An antibody Fv against the mRNA export factor ENY2

The target is ENY2, a transcription and mRNA export factor, here in a form from the flowering plants (Mesangiospermae); the sequence may be only one domain of it. The binder is an antibody Fv, a heavy and a light variable domain. The site poses a problem of mixed chemistry. Basic residues (Arg50, Arg65, Lys69, Lys70, Lys88) lie among acidic ones (Asp53, Glu59, Asp95), with small or nonpolar surface between them at Thr62, Leu63, Ala66, Pro94 and Ala99. A binder must match charges that change sign over short distances and still fit closely against the helices.

The structures and the verdicts on binding in this account were all computed, not measured at the bench. Whether any of these designs really binds is unknown.

The prefixes H: and L: mark the binder's heavy and light chains, and residues without a prefix belong to ENY2. Numbers run sequentially along each chain, not by an antibody numbering scheme.

Target sequence: MKPKASVNRPPTPDVVENVPEREPTLQELINIKLIETGEKERLMELLRERLVDCGWKDEMETLCRAVVKKKGRNNVTVDELVHVITPKGRVSIPDSVKAELLQRIRTFLVSAAL

Starting design: VH: DVQLQESGPSLVKPSQTLSLTCSVTGDSITRNDWSWIRKFPGNRLEYMGFVSFEDYGNYNPSLKSRISITRDTSKNQYYLDLNSVTTEDTATYYCANRRLSYWGQGTLVTVSA VL: DIVLTQSPATLSVTPGNSVSLSCRASQSVDVDLHWYQQKSHESPRLLIKYAEVLLSGIPSRFSGSGSGTDFTLSINSVETEDFGMYFCQQSEQYPYTFGGGTKLEIK

Predicted structure:
């Protein structure tokens, strides 16, 4: 319920432009630069590696099994699992992993003169 | 695999600072958050707190004015400092990751005059 | 803080019999309840995560159930190696808290 604007589903925006005459926001410019340089792909791969290494993936699989067992295999949908798992998944990422990614983004922005 | 080992003095005098070290092997400490837990005589367990990036500690409110958890990434170690101890701080101290899936062996610290 | 109350404090059992240990939370912890075993002079060992999921390497005679406020650890056909302390621990709300433990001992 704290909703969560924060679902992040954040995704990779498509940068194929079909929008007339609007100047991009700073966030959009940063995202375009991350994509153009390949840095976004490197950051996503780093995140995947850290989530595996810190045990996050195993923890989420364990949580997923617990939720399925509790609700009954025949009574749970993928959408229900995602709704339950997503907030718990976010809080289980170590703050140290988040900090490492933020530091890499900061370093990237400095080197790209943004 | 990740392994944790506590070290430090086994005897501390009242009013002094209890200082312990946890040595982590098998992974870099920058890739996780790390905690201290203690077990009192009588088998009561207490989660003391954890440390993440840049020595940012998150402490059990019951200890907040006395506790500090810090890390040294170059040594792959993190530390517990508990100020102004009394005999009621006598316990076995464990290091562990934040979510308690890896535990050290524990070290008994006795606080007595 | 969320208080976890374990009962009974001591449970005496003859090997081969089955037992259940109770953990009750002062408010809902959803499925964020975990069970540990601790034998003398050892560190705690995680047995069950998220109320019901048995960790790899833990004998299948152990099982867990419950959600919300009432949780149970069951040991089917207790073996001599199972004697020791058992603790529940919640991770729904910081600070994480532990139950007071149940001592499982030979009858």
């Amino acid at each position: 319920m704290k909703p969560k604007a924060s679902v992040n589903r954040p995704p990779t925006p498509d940068v194929v432009e079909n929008v007339p005459e609007r100047e991009p926001t700073l966030q959009e410019l940063i995202n375009i630069k991350l994509i153009e340089t390949g840095e976004k792909e490197r950051l996503m791969e780093l995140l995947r590696e850290r989530l595996v290494d810190c045990g996050w993936k195993d923890e989420m699989e364990t949580l997923c099994r617990a939720v399925v067992k509790k609700k009954g295999r025949n009574n749970v949908t993928v959408d229900e699992l995602v709704h339950v798992i997503t907030p718990k998944g976010r809080v289980s990422i170590p703050d140290s992993v988040k900090a490492e990614l933020l530091q890499r983004i900061r370093t990237f922005l400095v080197s790209a003169a943004l | 695999d990740v392994q944790l080992q506590e070290s430090g003095p086994s005897l501390v005098k009242p009013s002094q600072t209890l200082s312990l070290t946890c040595s982590v092997t098998g992974d870099s400490i920058t890739r996780n958050d790390w905690s201290w837990i203690r077990k009192f005589p009588g088998n009561r367990l207490e989660y003391m707190g954890f440390v993440s990036f840049e020595d940012y500690g998150n402490y059990n409110p019951s200890l907040k004015s006395r506790i500090s958890i810090t890390r040294d990434t170059s040594k792959n170690q993190y530390y517990l400092d508990l100020n102004s101890v009394t005999t009621e701080d006598t316990a076995t101290y464990y290091c562990a990751n934040r979510r308690l899936s890896y535990w050290g062996q524990g070290t008994l610290v006795t606080v007595s005059a | 803080d969320i208080v976890l109350t374990q009962s009974p404090a001591t449970l005496s059992v003859t090997p081969g019999n089955s037992v259940s240990l109770s953990c009750r939370a002062s408010q809902s912890v959803d499925v964020d309840l975990h069970w540990y075993q601790q034998k003398s002079h050892e560190s705690p060992r995680l047995l069950i995560k998220y109320a019901e999921v048995l960790l790899s390497g833990i004998p299948s005679r152990f099982s867990g159930s419950g959600s919300g406020t009432d949780f149970t650890l069951s040991i089917n056909s207790v073996e001599t190696e199972d004697f020791g302390m058992y603790f529940c621990q919640q991770s729904e709300q910081y600070p994480y808290t532990f139950g007071g433990g149940t001592k499982l001992e030979i009858k």

Each step below altered the best design so far, and a change was kept only if the new design was predicted to be better.

The first step joined two mutations in CDR-H2, H:phenylalanine 50 to tyrosine and H:phenylalanine 53 to asparagine. H:Phe50 had made only slight contact with Asp95, while H:Phe53 had packed against Asp95 and Ala99. Predicted affinity increased, and the double mutant became the best design so far. H:Tyr50 now hydrogen-bonded to Asp95, whereas H:Asn53 made no lasting contact. Nearby, H:Arg99 exchanged a hydrogen bond to the backbone of Val91 for a salt bridge with Glu59, and H:Arg98 took up the Val91 bond. A polar hydroxyl probably suits an acidic neighbor better than a plain phenyl ring, but the two mutations were not separated.

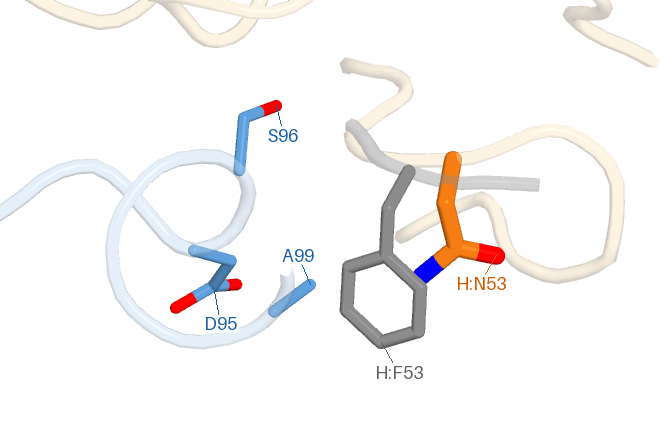
H:phenylalanine 53 to asparagine, with the old side chain in gray, the new one in orange and the target's Asp95, Ser96 and Ala99 in blue. Only one of the repeated predictions is pictured each time, with dashes for its possible hydrogen bonds; the text counts only contacts that most of the models share.

The second step combined H:aspartate 33 to glutamate, in CDR-H1, with H:serine 52 to arginine, in CDR-H2. H:Asp33 packed against Pro94 and Asp95 and hydrogen-bonded to Ser96 and to the backbones of Asp95 and Ser96, despite lying near the like charge of Asp95. H:Ser52 rested against Asp95, and its backbone hydrogen-bonded to Ser96. The pair was predicted to be strongly deleterious, so the best design so far stood. The model gave no reliable placement for either new residue. Both are longer than what they replaced, so crowding is a plausible cause.

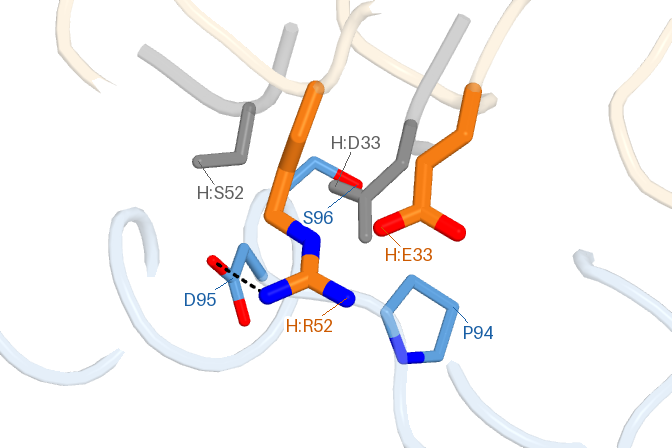
H:aspartate 33 to glutamate and H:serine 52 to arginine, near the target's Pro94, Asp95 and Ser96.

The third step paired H:arginine 31 to threonine with L:aspartate 32 to leucine. H:Arg31 lay against Arg50 in spite of their like charges, and in the starting design it also formed a salt bridge with Asp53. L:Asp32, in CDR-L1, formed a salt bridge with Lys88. The double mutant was a far poorer predicted binder and was dropped. Its contacts could not be read with confidence. Each mutation removed a charge, and leucine cannot pair with Lys88, which may account for much of the loss.

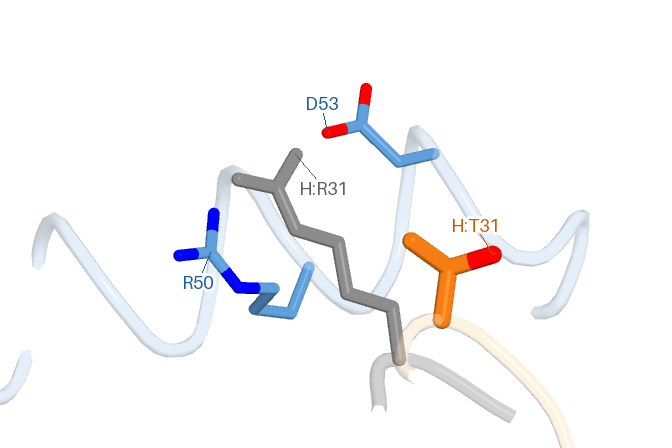
H:arginine 31 to threonine, beside the target's Arg50 and Asp53.

The fourth step returned to CDR-H2 with H:tyrosine 50 to phenylalanine and H:serine 52 to leucine. At that point H:Tyr50 held its hydrogen bond to Asp95, and H:Ser52 packed against the same residue while its backbone bonded to Ser96. Together the mutations were predicted to destabilize the complex severely, and neither was kept. No dependable new contacts emerged. Phenylalanine lacks the hydroxyl, and leucine puts a bulkier, nonpolar group beside an acid; either could be at fault.

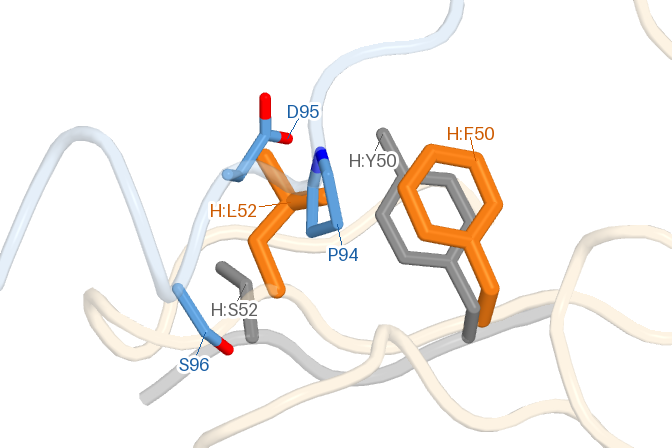
H:tyrosine 50 to phenylalanine and H:serine 52 to leucine, laid onto the earlier design's pose near the target's Pro94, Asp95 and Ser96.

The fifth step made a single mutation in CDR-L2, L:tyrosine 50 to histidine. L:Tyr50 hydrogen-bonded to Glu59 and packed against Glu59, Thr62 and Leu63. Predicted affinity decreased sharply, and the tyrosine stayed. The histidine had no trustworthy position in the model. Its smaller, more polar ring probably covers the nonpolar part of this surface less well.

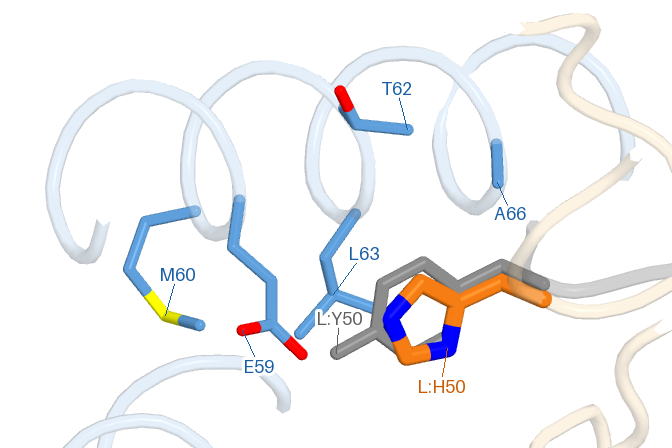
L:tyrosine 50 to histidine, laid onto the earlier design's pose near the target's Glu59, Met60, Thr62, Leu63 and Ala66.

The sixth step changed H:arginine 31 to glutamine and H:aspartate 33 to lysine. The first residue lay against Arg50; the second held its network around Pro94, Asp95 and Ser96. This pair was predicted to impair binding badly, and the best design so far was unchanged. The new side chains could not be placed with confidence. Lysine might have been expected to welcome Asp95, but it is longer than aspartate and reverses the charge, and glutamine gives up the charge at 31. The opposite charge was evidently not enough.

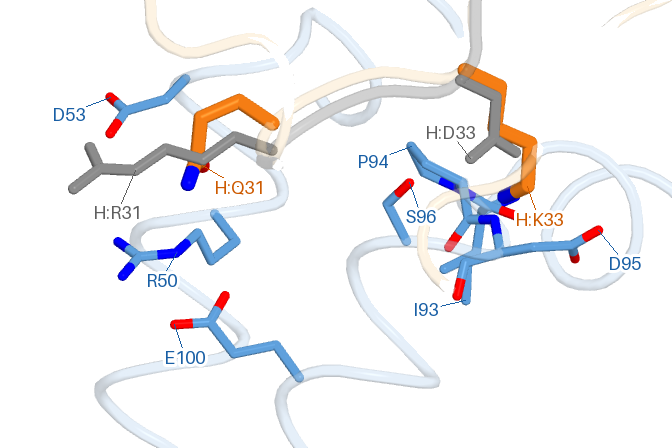
H:arginine 31 to glutamine and H:aspartate 33 to lysine, laid onto the earlier design's pose near the target's Arg50, Asp53, Pro94, Asp95 and Ser96.

The seventh step joined H:arginine 98 to histidine, in CDR-H3, with L:glutamate 52 to asparagine, in CDR-L2. H:Arg98 formed a salt bridge with Asp95 and hydrogen-bonded to the backbone of Val91, while L:Glu52 formed a salt bridge with Lys70. The double mutant was a better predicted binder and became the best design so far. H:His98 made no lasting contact. L:Asn52 hydrogen-bonded to the backbone of Ala66, packed against Ala66 and Lys69, and bonded to Lys69 through its own backbone. Elsewhere H:Asn32 came to rest against Cys54, and H:Arg99 left Glu59's salt bridge for hydrogen bonds to the backbones of Cys54 and Ser92. A short, neutral amide may fit closer to the helix than glutamate, though the separate effects remain unknown.

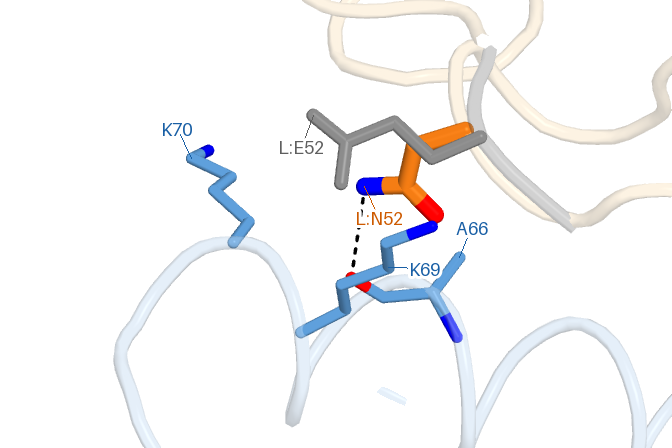
L:glutamate 52 to asparagine, near the target's Ala66, Lys69 and Lys70.

The eighth step tried H:aspartate 33 to serine with L:aspartate 32 to tryptophan. The old residues still held their contacts, H:Asp33 with Pro94, Asp95 and Ser96, and L:Asp32 with Lys88. The result was predicted to be strongly deleterious, and both aspartates remained. No firm contacts could be assigned to the replacements. Both mutations removed a negative charge, and tryptophan offers Lys88 no salt bridge, a likely part of the loss.

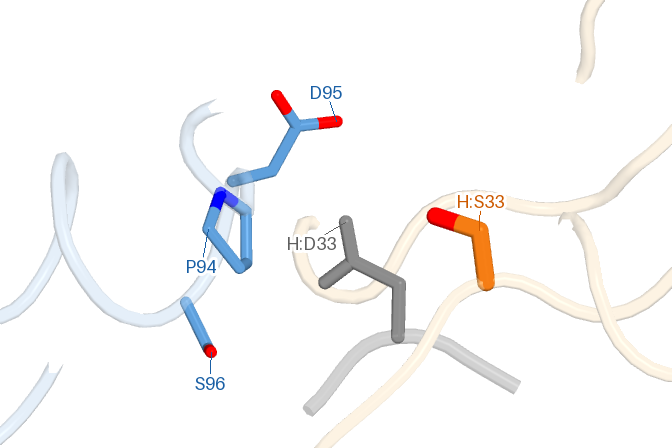
H:aspartate 33 to serine, near the target's Pro94, Asp95 and Ser96.

The ninth step was H:asparagine 32 to arginine alone. H:Asn32 packed against Cys54, and its backbone hydrogen-bonded to Ser96. The mutation was predicted to impair binding greatly and was not carried forward. H:Arg32 did hydrogen-bond to the backbone of Cys54, but the former contacts disappeared, and neighboring H:Asp33 lost its packing against Asp95. The much larger side chain probably disturbed a close fit.

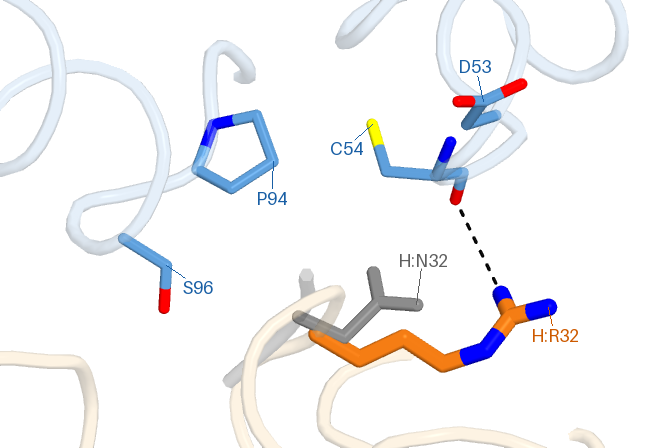
H:asparagine 32 to arginine, near the target's Asp53, Cys54, Pro94 and Ser96.

The tenth step tested L:tyrosine 50 to valine, again alone. The tyrosine now reached Ala66 as well as Glu59, Thr62 and Leu63. The valine mutant was a far poorer predicted binder, so L:Tyr50 was retained. Its contacts were not resolved reliably. Valine is nonpolar but small, and it cannot hydrogen-bond to Glu59 through its side chain, which plausibly explains the drop.

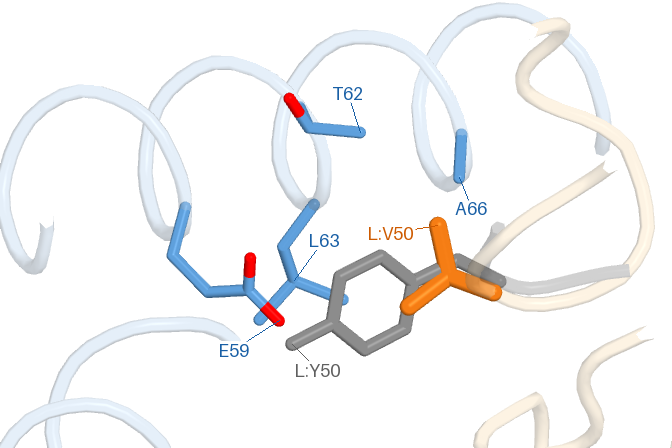
L:tyrosine 50 to valine, laid onto the earlier design's pose near the target's Glu59, Thr62, Leu63 and Ala66.

The eleventh step combined L:tyrosine 50 to leucine with L:asparagine 52 to glutamate, the latter restoring the starting residue. L:Tyr50 bridged polar Glu59 and the nonpolar surface beside it; L:Asn52 held Ala66 and Lys69. Predicted affinity fell steeply, and neither mutation was kept. The model offered no secure contacts for them. Leucine, like valine, lacks tyrosine's hydroxyl and aromatic ring, a probable contributor, but the share due to glutamate is unclear.

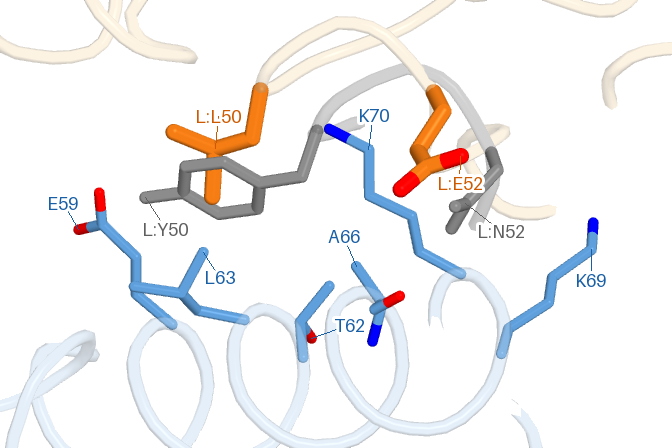
L:tyrosine 50 to leucine and L:asparagine 52 to glutamate, near the target's Glu59, Thr62, Leu63, Ala66, Lys69 and Lys70.

The twelfth step made two conservative mutations, H:arginine 99 to lysine and L:valine 53 to leucine. H:Arg99 hydrogen-bonded to the backbones of Cys54 and Ser92 and packed against Glu59. L:Val53 packed against Thr62, Arg65 and Ala66. The complex was predicted to be greatly destabilized, and the best design so far stood. Neither new side chain settled into a dependable position. Lysine keeps the charge, so charge alone seems insufficient at 99, while leucine may be too large at 53.

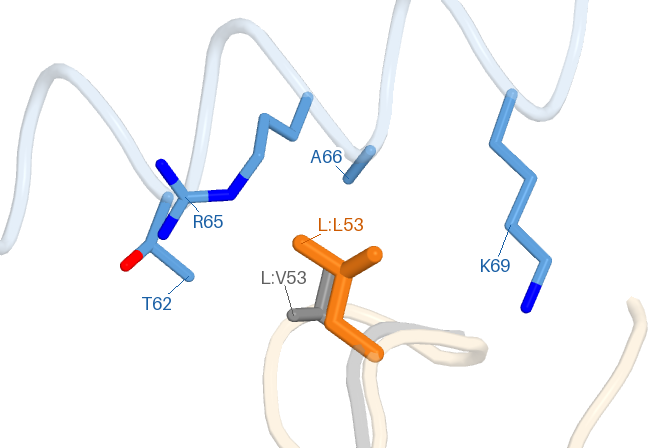
L:valine 53 to leucine, near the target's Thr62, Arg65, Ala66 and Lys69.

The thirteenth step paired H:asparagine 53 to phenylalanine, a return to the starting residue, with L:aspartate 32 to glutamate. H:Asn53 only grazed Ala99, and L:Asp32 held its salt bridge with Lys88. The pair was predicted to be deleterious, though less drastically than many others, and was set aside. H:Phe53 packed against Asp95 and Ala99, L:Glu32 preserved the salt bridge, and H:Asn32 gained a hydrogen bond to the backbone of Cys54. These contacts do not explain the decline.

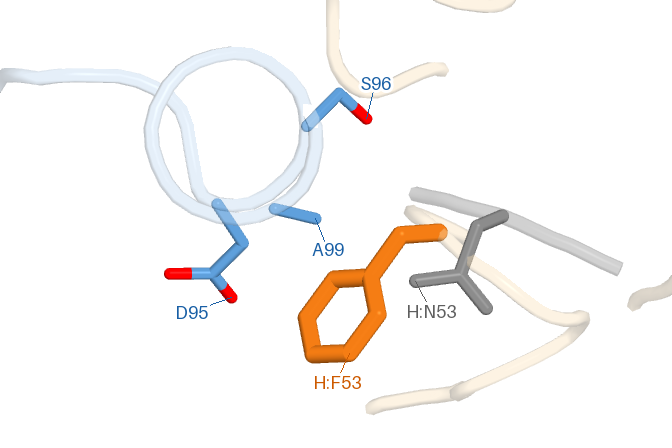
H:asparagine 53 to phenylalanine, near the target's Asp95, Ser96 and Ala99.

The fourteenth step was H:arginine 99 to tyrosine alone. The arginine still bonded to the backbones of Cys54 and Ser92 and lay against Glu59. This mutation was predicted to be beneficial, and its design became the best so far. H:Tyr99 packed against Gly55, Trp56 and Glu59 and kept a hydrogen bond to the backbone of Ser92. H:Asn32 gained one to the backbone of Cys54, and H:His98 now bonded to the backbone of Ser92 and packed against Pro94. An aromatic ring probably suits the surface around Trp56 better than a charged chain.

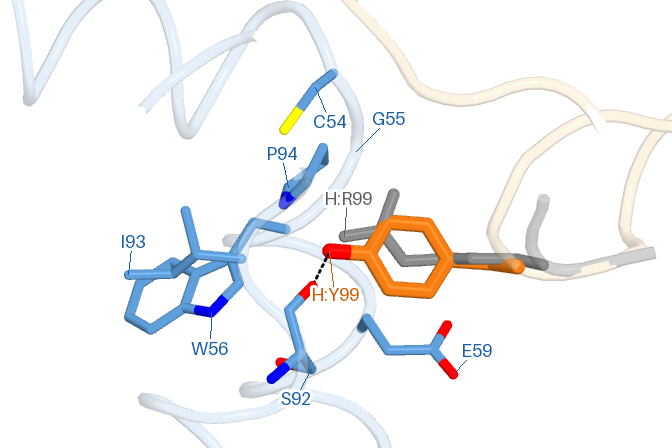
H:arginine 99 to tyrosine, near the target's Cys54, Gly55, Trp56, Glu59, Ser92 and Pro94.

The fifteenth step combined H:aspartate 33 to glutamate with H:serine 52 to glutamine. H:Asp33 kept the network already described, and H:Ser52 packed against Asp95. The double mutant was predicted to bind far less well, and the best design so far was left as it was. H:Glu33 retained most of the old contacts but not the hydrogen bond to the side chain of Ser96, and H:Gln52 gained one to Asp95. Around them, H:Asn32 lost its backbone bond to Ser96, H:Asn53 its packing against Ala99, and H:His98 its bond to Ser92. The longer side chains may have pushed these neighbors out of place.

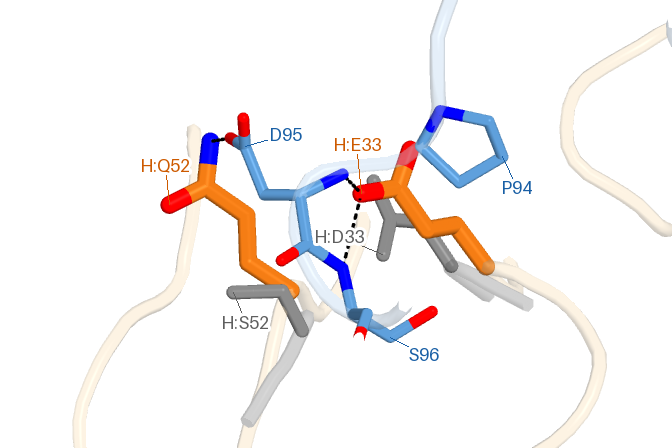
H:aspartate 33 to glutamate and H:serine 52 to glutamine, near the target's Pro94, Asp95 and Ser96.

The overall best was therefore the design from the fourteenth step. It carries H:Tyr50, H:Asn53, H:His98, H:Tyr99 and L:Asn52, and is predicted to bind far better than the starting design.

Final design: VH: DVQLQESGPSLVKPSQTLSLTCSVTGDSITRNDWSWIRKFPGNRLEYMGYVSNEDYGNYNPSLKSRISITRDTSKNQYYLDLNSVTTEDTATYYCANHYLSYWGQGTLVTVSA VL: DIVLTQSPATLSVTPGNSVSLSCRASQSVDVDLHWYQQKSHESPRLLIKYANVLLSGIPSRFSGSGSGTDFTLSINSVETEDFGMYFCQQSEQYPYTFGGGTKLEIK

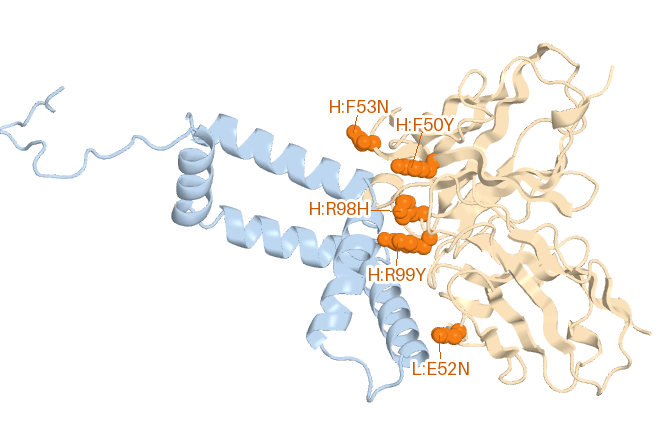
The whole final complex, with the target in pale blue, the binder in pale orange and the side chains that differ from the start as orange spheres.

What the predictions favor is a binder that fits closely and places each charge with care. The clearest requirement is tyrosine at L:50, which joins a hydrogen bond to Glu59 with packing over Thr62, Leu63 and Ala66; histidine and valine each failed alone in the predictions, and leucine failed in a pair. At H:99, where the mutation to tyrosine was also tested alone, an aromatic side chain beside Trp56 is favored over arginine. H:32 favors a small asparagine near Cys54 and Ser96, and a bulky arginine there is best avoided.

Other lessons are less certain because mutations came together. Aspartate at H:33 appears hard to replace, since glutamate, lysine and serine all accompanied large predicted losses. Serine at H:52 looks similar, with arginine, leucine and glutamine all faring badly, so small size probably matters beside Asp95. Arginine at H:31 and aspartate at L:32 are worth keeping for their charges, near Asp53 and Lys88 respectively. Valine at L:53 seems suited to the surface of Thr62, Arg65 and Ala66. Tyrosine at H:50, asparagine at H:53, histidine at H:98 and asparagine at L:52 arrived in favorable pairs, so their individual worth is unproven. Finally, added contacts or salt bridges do not guarantee a better prediction: extra packing at H:53 came with a decline, and an improvement came as two salt bridges were lost.